Biochemist: The site is rich in arginine and lysine, spread over helices and loops. How does a small protein meet all that positive charge and still find nonpolar surface to grip?

Structural biologist: Those side chains offer both charged tips and hydrocarbon stems. The target is a transposase IS30-like HTH domain-containing protein from Actinomycetes, possibly just one domain of it. Every structure and binding effect here is computed, and none is measured.

Biochemist: The target sequence is: MPKTIPRGAHLHGLKEAAAVVGMTPQGFIKAGTPEPDVWINDTRGWTTETLHEWQRTRPRGRRTLTDELRARILAMHEEGRSIAETAAACQVSKSTVARVRADARA

The starting minibinder, of 91 residues, is: DLDDDDYSLVVVIYKDDNGDTLTIRFNKNGEPVEIIWGDDDDTILVIYFKKDSNGNPYFLVVIDNPNDDYPPVEQYFTDIDELLDFLKYLQ

Backbone model:
Amino acid sequence: MPKTIPRGAHLHGLKEAAAVVGMTPQGFIKAGTPEPDVWINDTRGWTTETLHEWQRTRPRGRRTLTDELRARILAMHEEGRSIAETAAACQVSKSTVARVRADARA
Amino acid sequence: DLDDDDYSLVVVIYKDDNGDTLTIRFNKNGEPVEIIWGDDDDTILVIYFKKDSNGNPYFLVVIDNPNDDYPPVEQYFTDIDELLDFLKYLQ
């Protein structure tokens, strides 16, 4: 489908686009980036609107955060395990581990 | 957000043994706009450099993954030492 770019629209490159959707650039690529609004010398450009629409509509996997899973995440924190180690062991995203830990701080 | 452009500078300031990096992004005026913590596969969190309605600087930490349905965490800090303590606690 052809896209039109409104006059004055700001374009995000890969790194900025990933940040807009809360991902690293490599994670953004692995998730299957939205089609760019424009290409500039082999560099992809996205508008904020395109990024937010992709973020809102993309297919998503999820794992239910049960009380048992939350408790395991927190136990590993007490053991001194890193966010990365905990995410791998519990099969959840690193941001989920960070959220659980942040919530427990309060 | 809408004032980002292709000329932003990105600097990796820390990389741990698990491959997670702490990266600062600057706008083209050389001003820091965000710090990103994460790896190639996902972002742990983003810290935004912001100013309130009076022009006072503060940090906004956002912990959210658009790939899941869990509520985001947003926390505000005006003191960088408190921000650093929070980050140390999360690790």

Substitutions always name binder residues, and their contact partners are the target's. What do L2I and Y89H do?

Structural biologist: L2 has no steady partner, while Y89, in the binder's helix, lies against and hydrogen-bonds with target H77, R101 and R105. The variant is predicted to bind far worse, with no reliable pose. Histidine may be too short to span that patch.

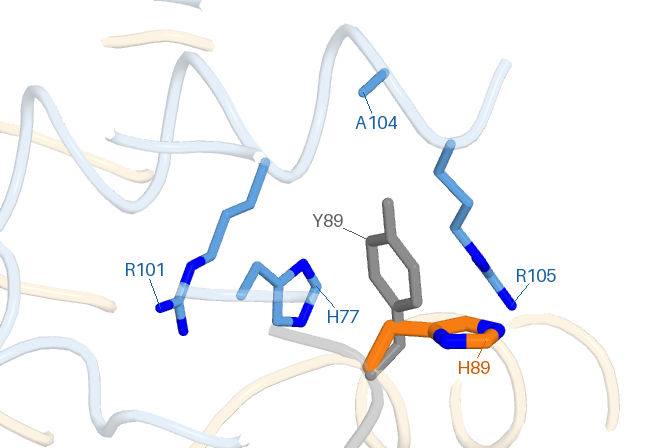
Y89H near target H77, R101 and R105, with the old side chain gray, the new one orange and target residues blue. Throughout, dashed lines are the polar contacts of just the one model drawn; only those that persist from model to model count as bonds in the text.

Biochemist: What about I44L with N65W?

Structural biologist: Strand residue I44 rests on target I83 and K94, and loop residue N65 hydrogen-bonds to S93 and S95. The calculation strongly disfavors the pair and cannot place the binder confidently. Tryptophan may crowd the serines, or leucine may fit its strand poorly.

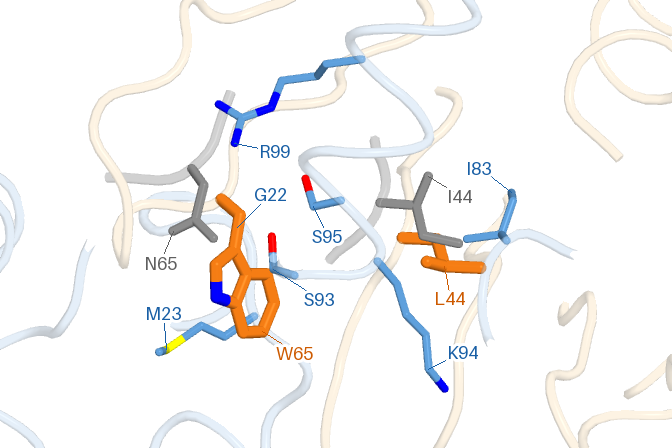
N65W and I44L near target I83, S93, K94 and S95.

Biochemist: And I44L with D85F and Y89L?

Structural biologist: Besides the I44 and Y89 contacts, this involves D85, which grazes target R105. It comes out far behind in the prediction, again without a dependable pose. Losing tyrosine's ring and hydroxyl is one plausible cause.

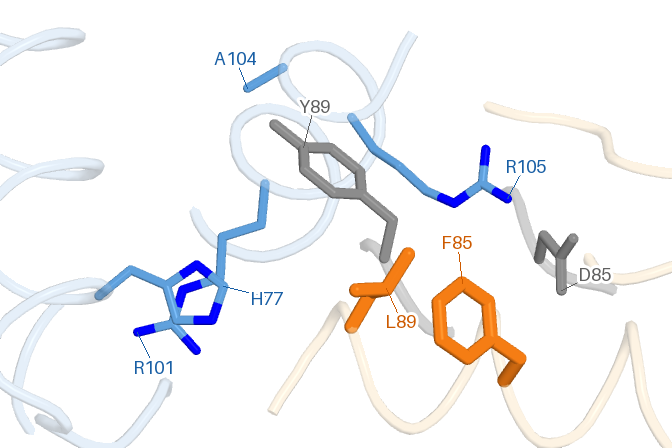
Y89L and D85F near target H77, R101 and R105.

Biochemist: Take N18D, D20Y and R25W.

Structural biologist: N18 hydrogen-bonds to target S82 and touches A84, D20 forms a salt bridge with K94, and R25 has no regular partner. The set is expected to reduce affinity greatly. Y20 reaches A84 and K94, but D18 disengages and Y89 loses its bond to the R105 backbone. The bulky tyrosine may displace the neighboring loop.

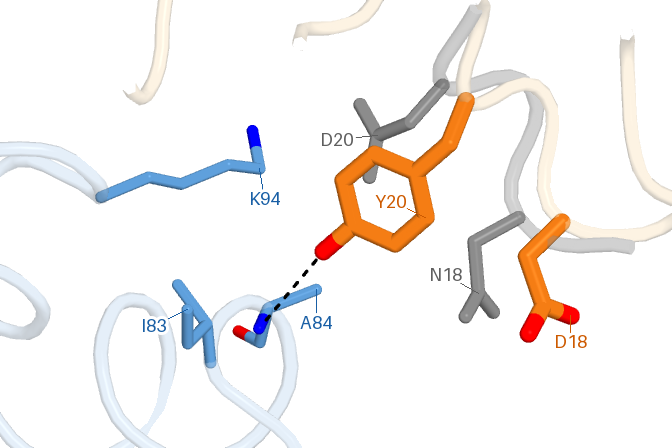
D20Y and N18D near target I83, A84 and K94.

Biochemist: How do D4Q, V10E and Y89N fare?

Structural biologist: Of these positions, only Y89 steadily engages the target. The variant is predicted to bind worse. The pose shifts and N89 merely brushes H77 and R105, suggesting that a small amide cannot replace the ring's broad surface.

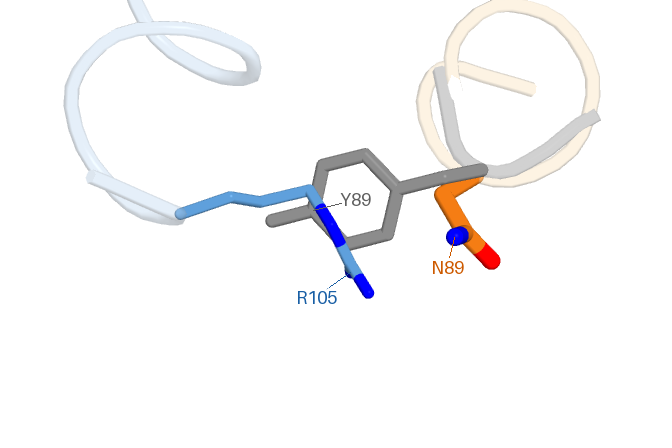
Y89N near target R105.

Biochemist: Suppose N18D comes with E74Y.

Structural biologist: N18 meets target S82 and A84, and E74 has no lasting contact. This pair is predicted to bind better and replaces the start as the working design. D18 keeps both partners and Y74 stays free, but a shifted pose lets binder D64 pair with target R60 and binder Y70 touch R63. The gain may be indirect, and neither substitution can claim it alone.

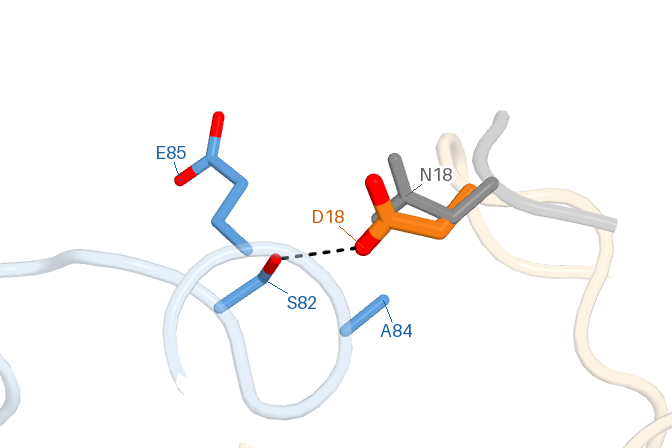
N18D near target S82, A84 and E85.

Biochemist: From there, what of D20S, D42Y and L90K?

Structural biologist: D20 and D42 both engage target K94, while L90 nestles against R101 and A102. The combination is predicted to diminish binding sharply, and no credible pose emerges. It strips acids from around a lysine and puts positive charge beside an arginine, and either could hurt.

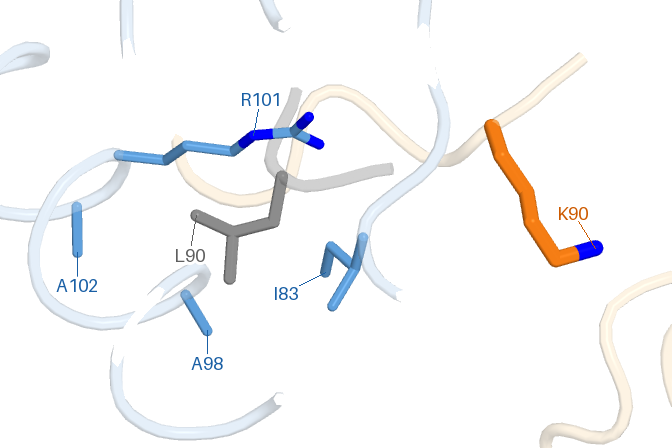
L90K near target I83, A98, R101 and A102.

Biochemist: And N67G, V73I and L90F?

Structural biologist: N67 touches target M23, V73 leans on R99, and L90 sits against R101 and A102. The variant is heavily disfavored by the calculation, its placement uncertain. The larger side chains may overfill snug sites, or glycine may loosen the loop.

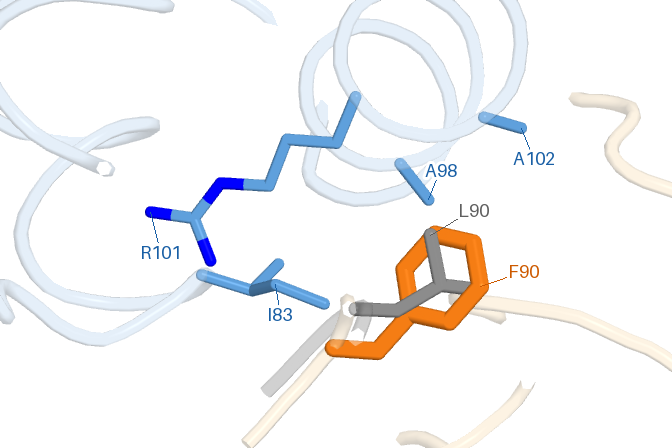
L90F near target I83, A98, R101 and A102.

Biochemist: What happens with E34Q and D69P?

Structural biologist: E34 has no steady partner, while D69 makes backbone hydrogen bonds with the target loop at G61, R62 and R63. The pair comes out behind in the prediction. Q34 stays unengaged, and P69 touches G61 but bonds only to R63. Proline lacks a backbone NH, which may cost it in this loop arrangement.

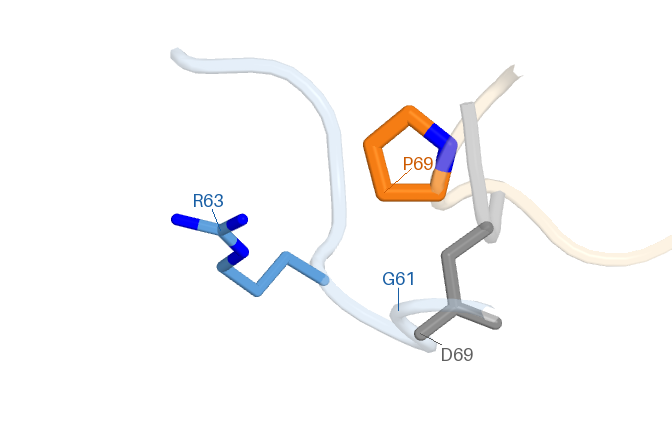
D69P near target G61 and R63.

Biochemist: Consider D39A, F77L and Q91L.

Structural biologist: D39 forms a salt bridge with target K94, F77 makes no regular contact, and Q91's backbone bonds to R101. Together they are expected to reduce affinity substantially. L91 keeps that bond, but A39 hardly reaches K94, and the shifted binder loses its W37 contact with I83 and its D64 bridge to R60. D39's charge may help hold the sheet in position.

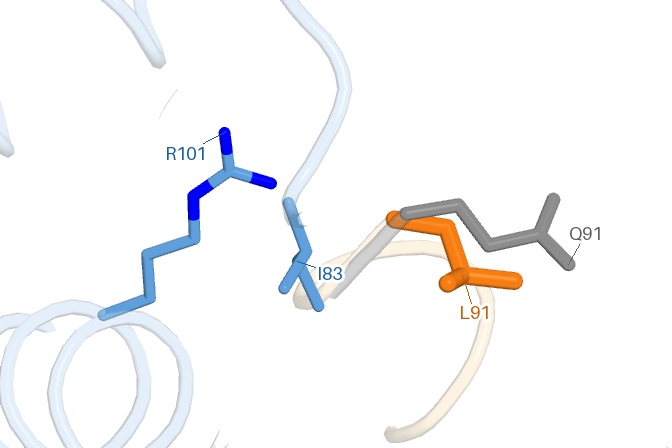
Q91L near target I83 and R101.

Biochemist: How about P66Y with D69L?

Structural biologist: P66's backbone bonds to target R58, and D69 pairs with the G61 to R63 backbone. This variant is predicted to bind much worse. Y66 meets R60 and L69 meets R63, L65 and T96, but the pose moves, taking binder W37 off I83 and binder I63 off S95 and A98. The new loop contacts seem to come at the sheet's expense.

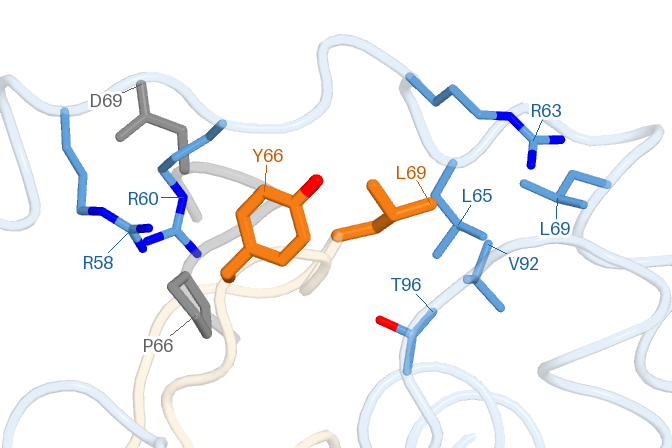
D69L and P66Y near target R58, R60, R63, L65 and T96.

Biochemist: What about E34Q, N65G and D69P?

Structural biologist: E34 is free, D69 has those backbone bonds, and N65 now touches target S93 and bonds through its backbone to R60. The calculation favors this variant, which becomes the working design. G65 bonds to R58, P69 lies against G61 and R63, and Q34 bonds to the A19 backbone. In the shifted pose, binder R25, I36 and D40 also reach target A19, G22 and T24. N65G is the only difference from the earlier E34Q and D69P variant, so it makes the difference in this background, perhaps by letting the loop bend around the proline.

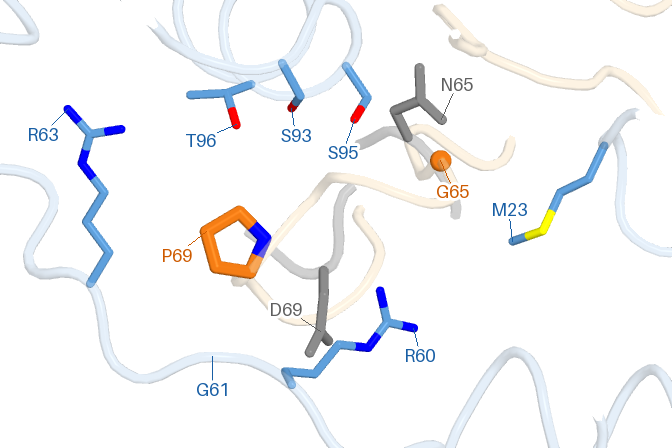
D69P and N65G near target R60, G61, R63 and S93.

Biochemist: Where do D17G, D18N and D20T lead?

Structural biologist: D17 has no steady partner, D18 holds target S82 and A84, and D20 pairs with K94. The set is predicted to diminish binding. N18 lets go and T20 scarcely meets K94. Shedding so much negative charge may weaken attraction to this basic target.

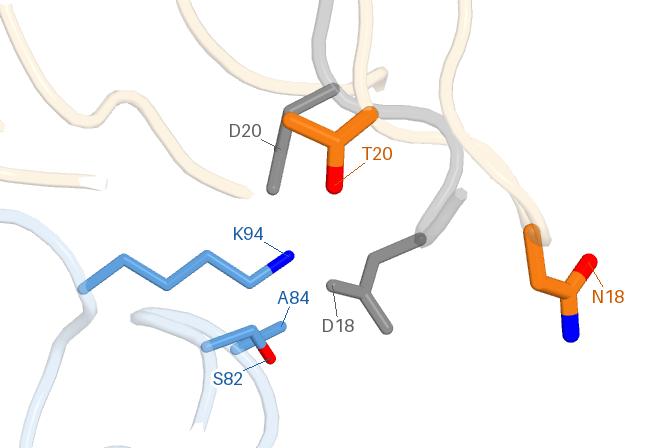
D18N and D20T near target S82, A84 and K94.

Biochemist: And I36T, I44T and P69D?

Structural biologist: I36 covers target G22, I44 rests on I83 and K94, and P69 on G61 and R63. The variant falls far behind in the prediction. T44 keeps its partners, but T36 detaches, D69 only skims the loop, and binder T43 and Y48 lose bonds to S95 and Q55. With glycine at 65, the loop may need proline's rigidity.

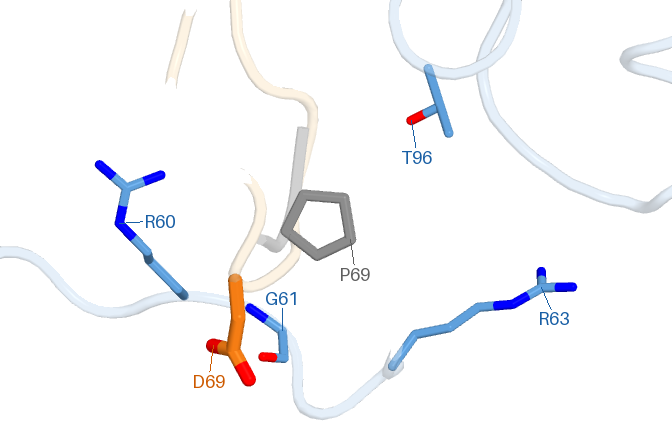
P69D near target R60, G61, R63 and T96.

Biochemist: Take P69H, P71Q and F86W.

Structural biologist: P69 meets target G61 and R63, P71's backbone bonds to R99, and F86 lies on A102 and R105. The calculation disfavors them by a wide margin. W86 retains its partners, but H69 disengages, Q71 nearly does, and the shifted binder loses contacts at A19 and G22. Removing both prolines plausibly slackens the loop.

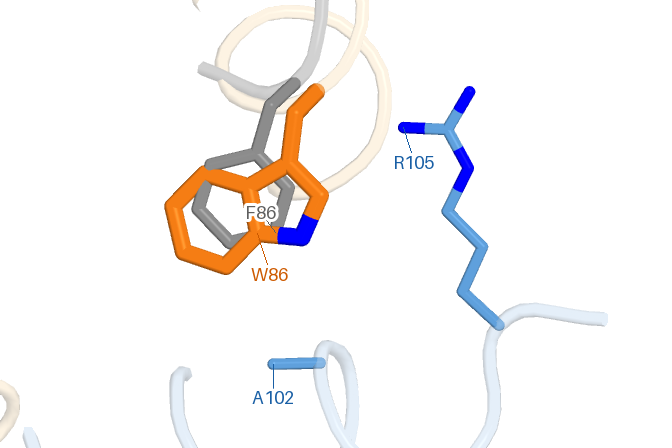
F86W near target A102 and R105.

Biochemist: What do R25Q, Y74W and D85S do?

Structural biologist: R25 now forms a salt bridge with target E16 and touches A19, while Y74 and D85 graze R56 and R105. They are expected to reduce affinity. W74 has no steady partner, S85 remains marginal, and neutral Q25 gives up the bridge, the likeliest cost.

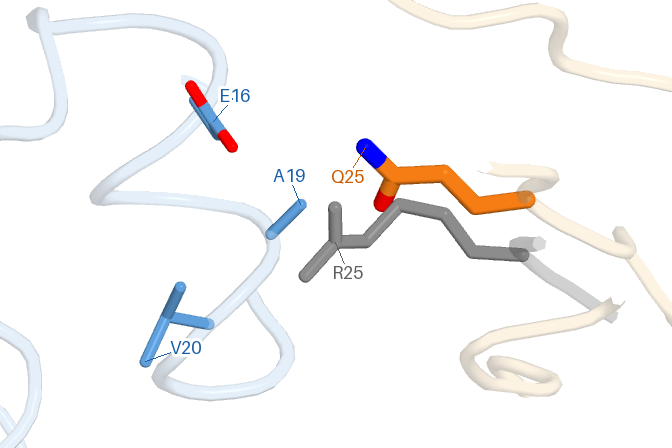
R25Q near target E16, A19 and V20.

Biochemist: And D20T, I36T and Q75M together?

Structural biologist: D20 pairs with target K94, I36 covers G22, and Q75 brushes A102. This variant is predicted to boost binding and becomes the working design. Each new residue keeps its partner, though the D20 salt bridge goes. Binder Q34 gains V20, and binder I63 and Y70 gain bonds to R99 and R63. Both threonines also appear in disfavored variants, so context matters, and the contacts do not single out a cause.

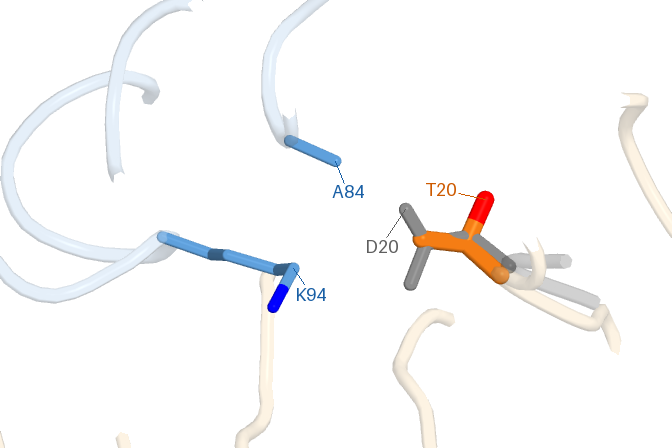
D20T near target A84 and K94.

Biochemist: What about T43I, P69D and Y89F?

Structural biologist: T43 hydrogen-bonds to the backbones of target G22 and S95, P69 lies against G61 and R63, and Y89 spans H77, R101 and R105. The variant is predicted to bind far worse. The pose shifts, I43 loses its bonds, D69 detaches, and F89 keeps H77 and R105 but loses R101. The missing hydroxyls and the missing proline could all contribute.

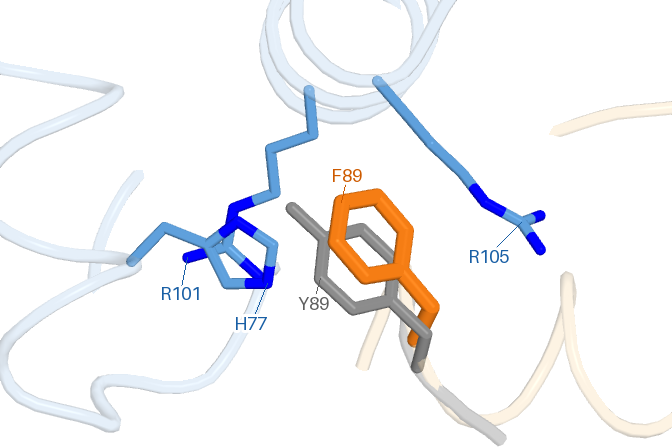
Y89F near target H77, R101 and R105.

Biochemist: Which design is best overall?

Structural biologist: The one carrying N18D, D20T, E34Q, I36T, N65G, D69P, E74Y and Q75M. It is predicted to bind far better than the start, with a confidently modelled interface.

Its sequence is: DLDDDDYSLVVVIYKDDDGTTLTIRFNKNGEPVQITWGDDDDTILVIYFKKDSNGNPYFLVVIDGPNDPYPPVYMYFTDIDELLDFLKYLQ

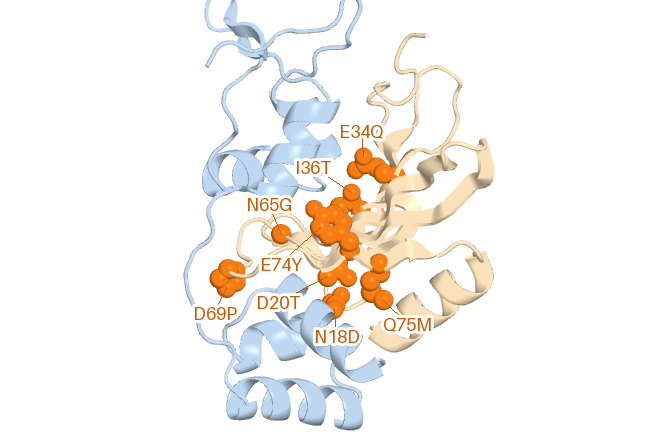
The final complex, with the target pale blue, the binder pale orange and side chains that differ from the start as orange spheres.

Biochemist: So what does this target want from a binder?

Structural biologist: The predictions favor nonpolar packing bordered by acids and hydrogen bonds, though grouped substitutions leave most individual roles inferred. Binder W37 and I44 cover target I83, while I63 and V73 lie against R99. In the binder's helix, aromatic F86, leucine at 90 and tyrosine at 89 engage the target's H77, R101, A102 and R105 patch. Every variant replacing that tyrosine is disfavored.

Binder acids D39, D64 and D68 meet target K94, R58 and R60, and R99, while D18 bonds to S82 and T43 to the G22 backbone. Against the target's arginine-rich loop, the calculation prefers glycine at binder position 65 together with proline at 69.

It argues against bulky additions in that binder loop, enlarging or charging L90, and removing several acids near K94 at once. New contacts are a poor bargain when they pull the binder's sheet off target I83.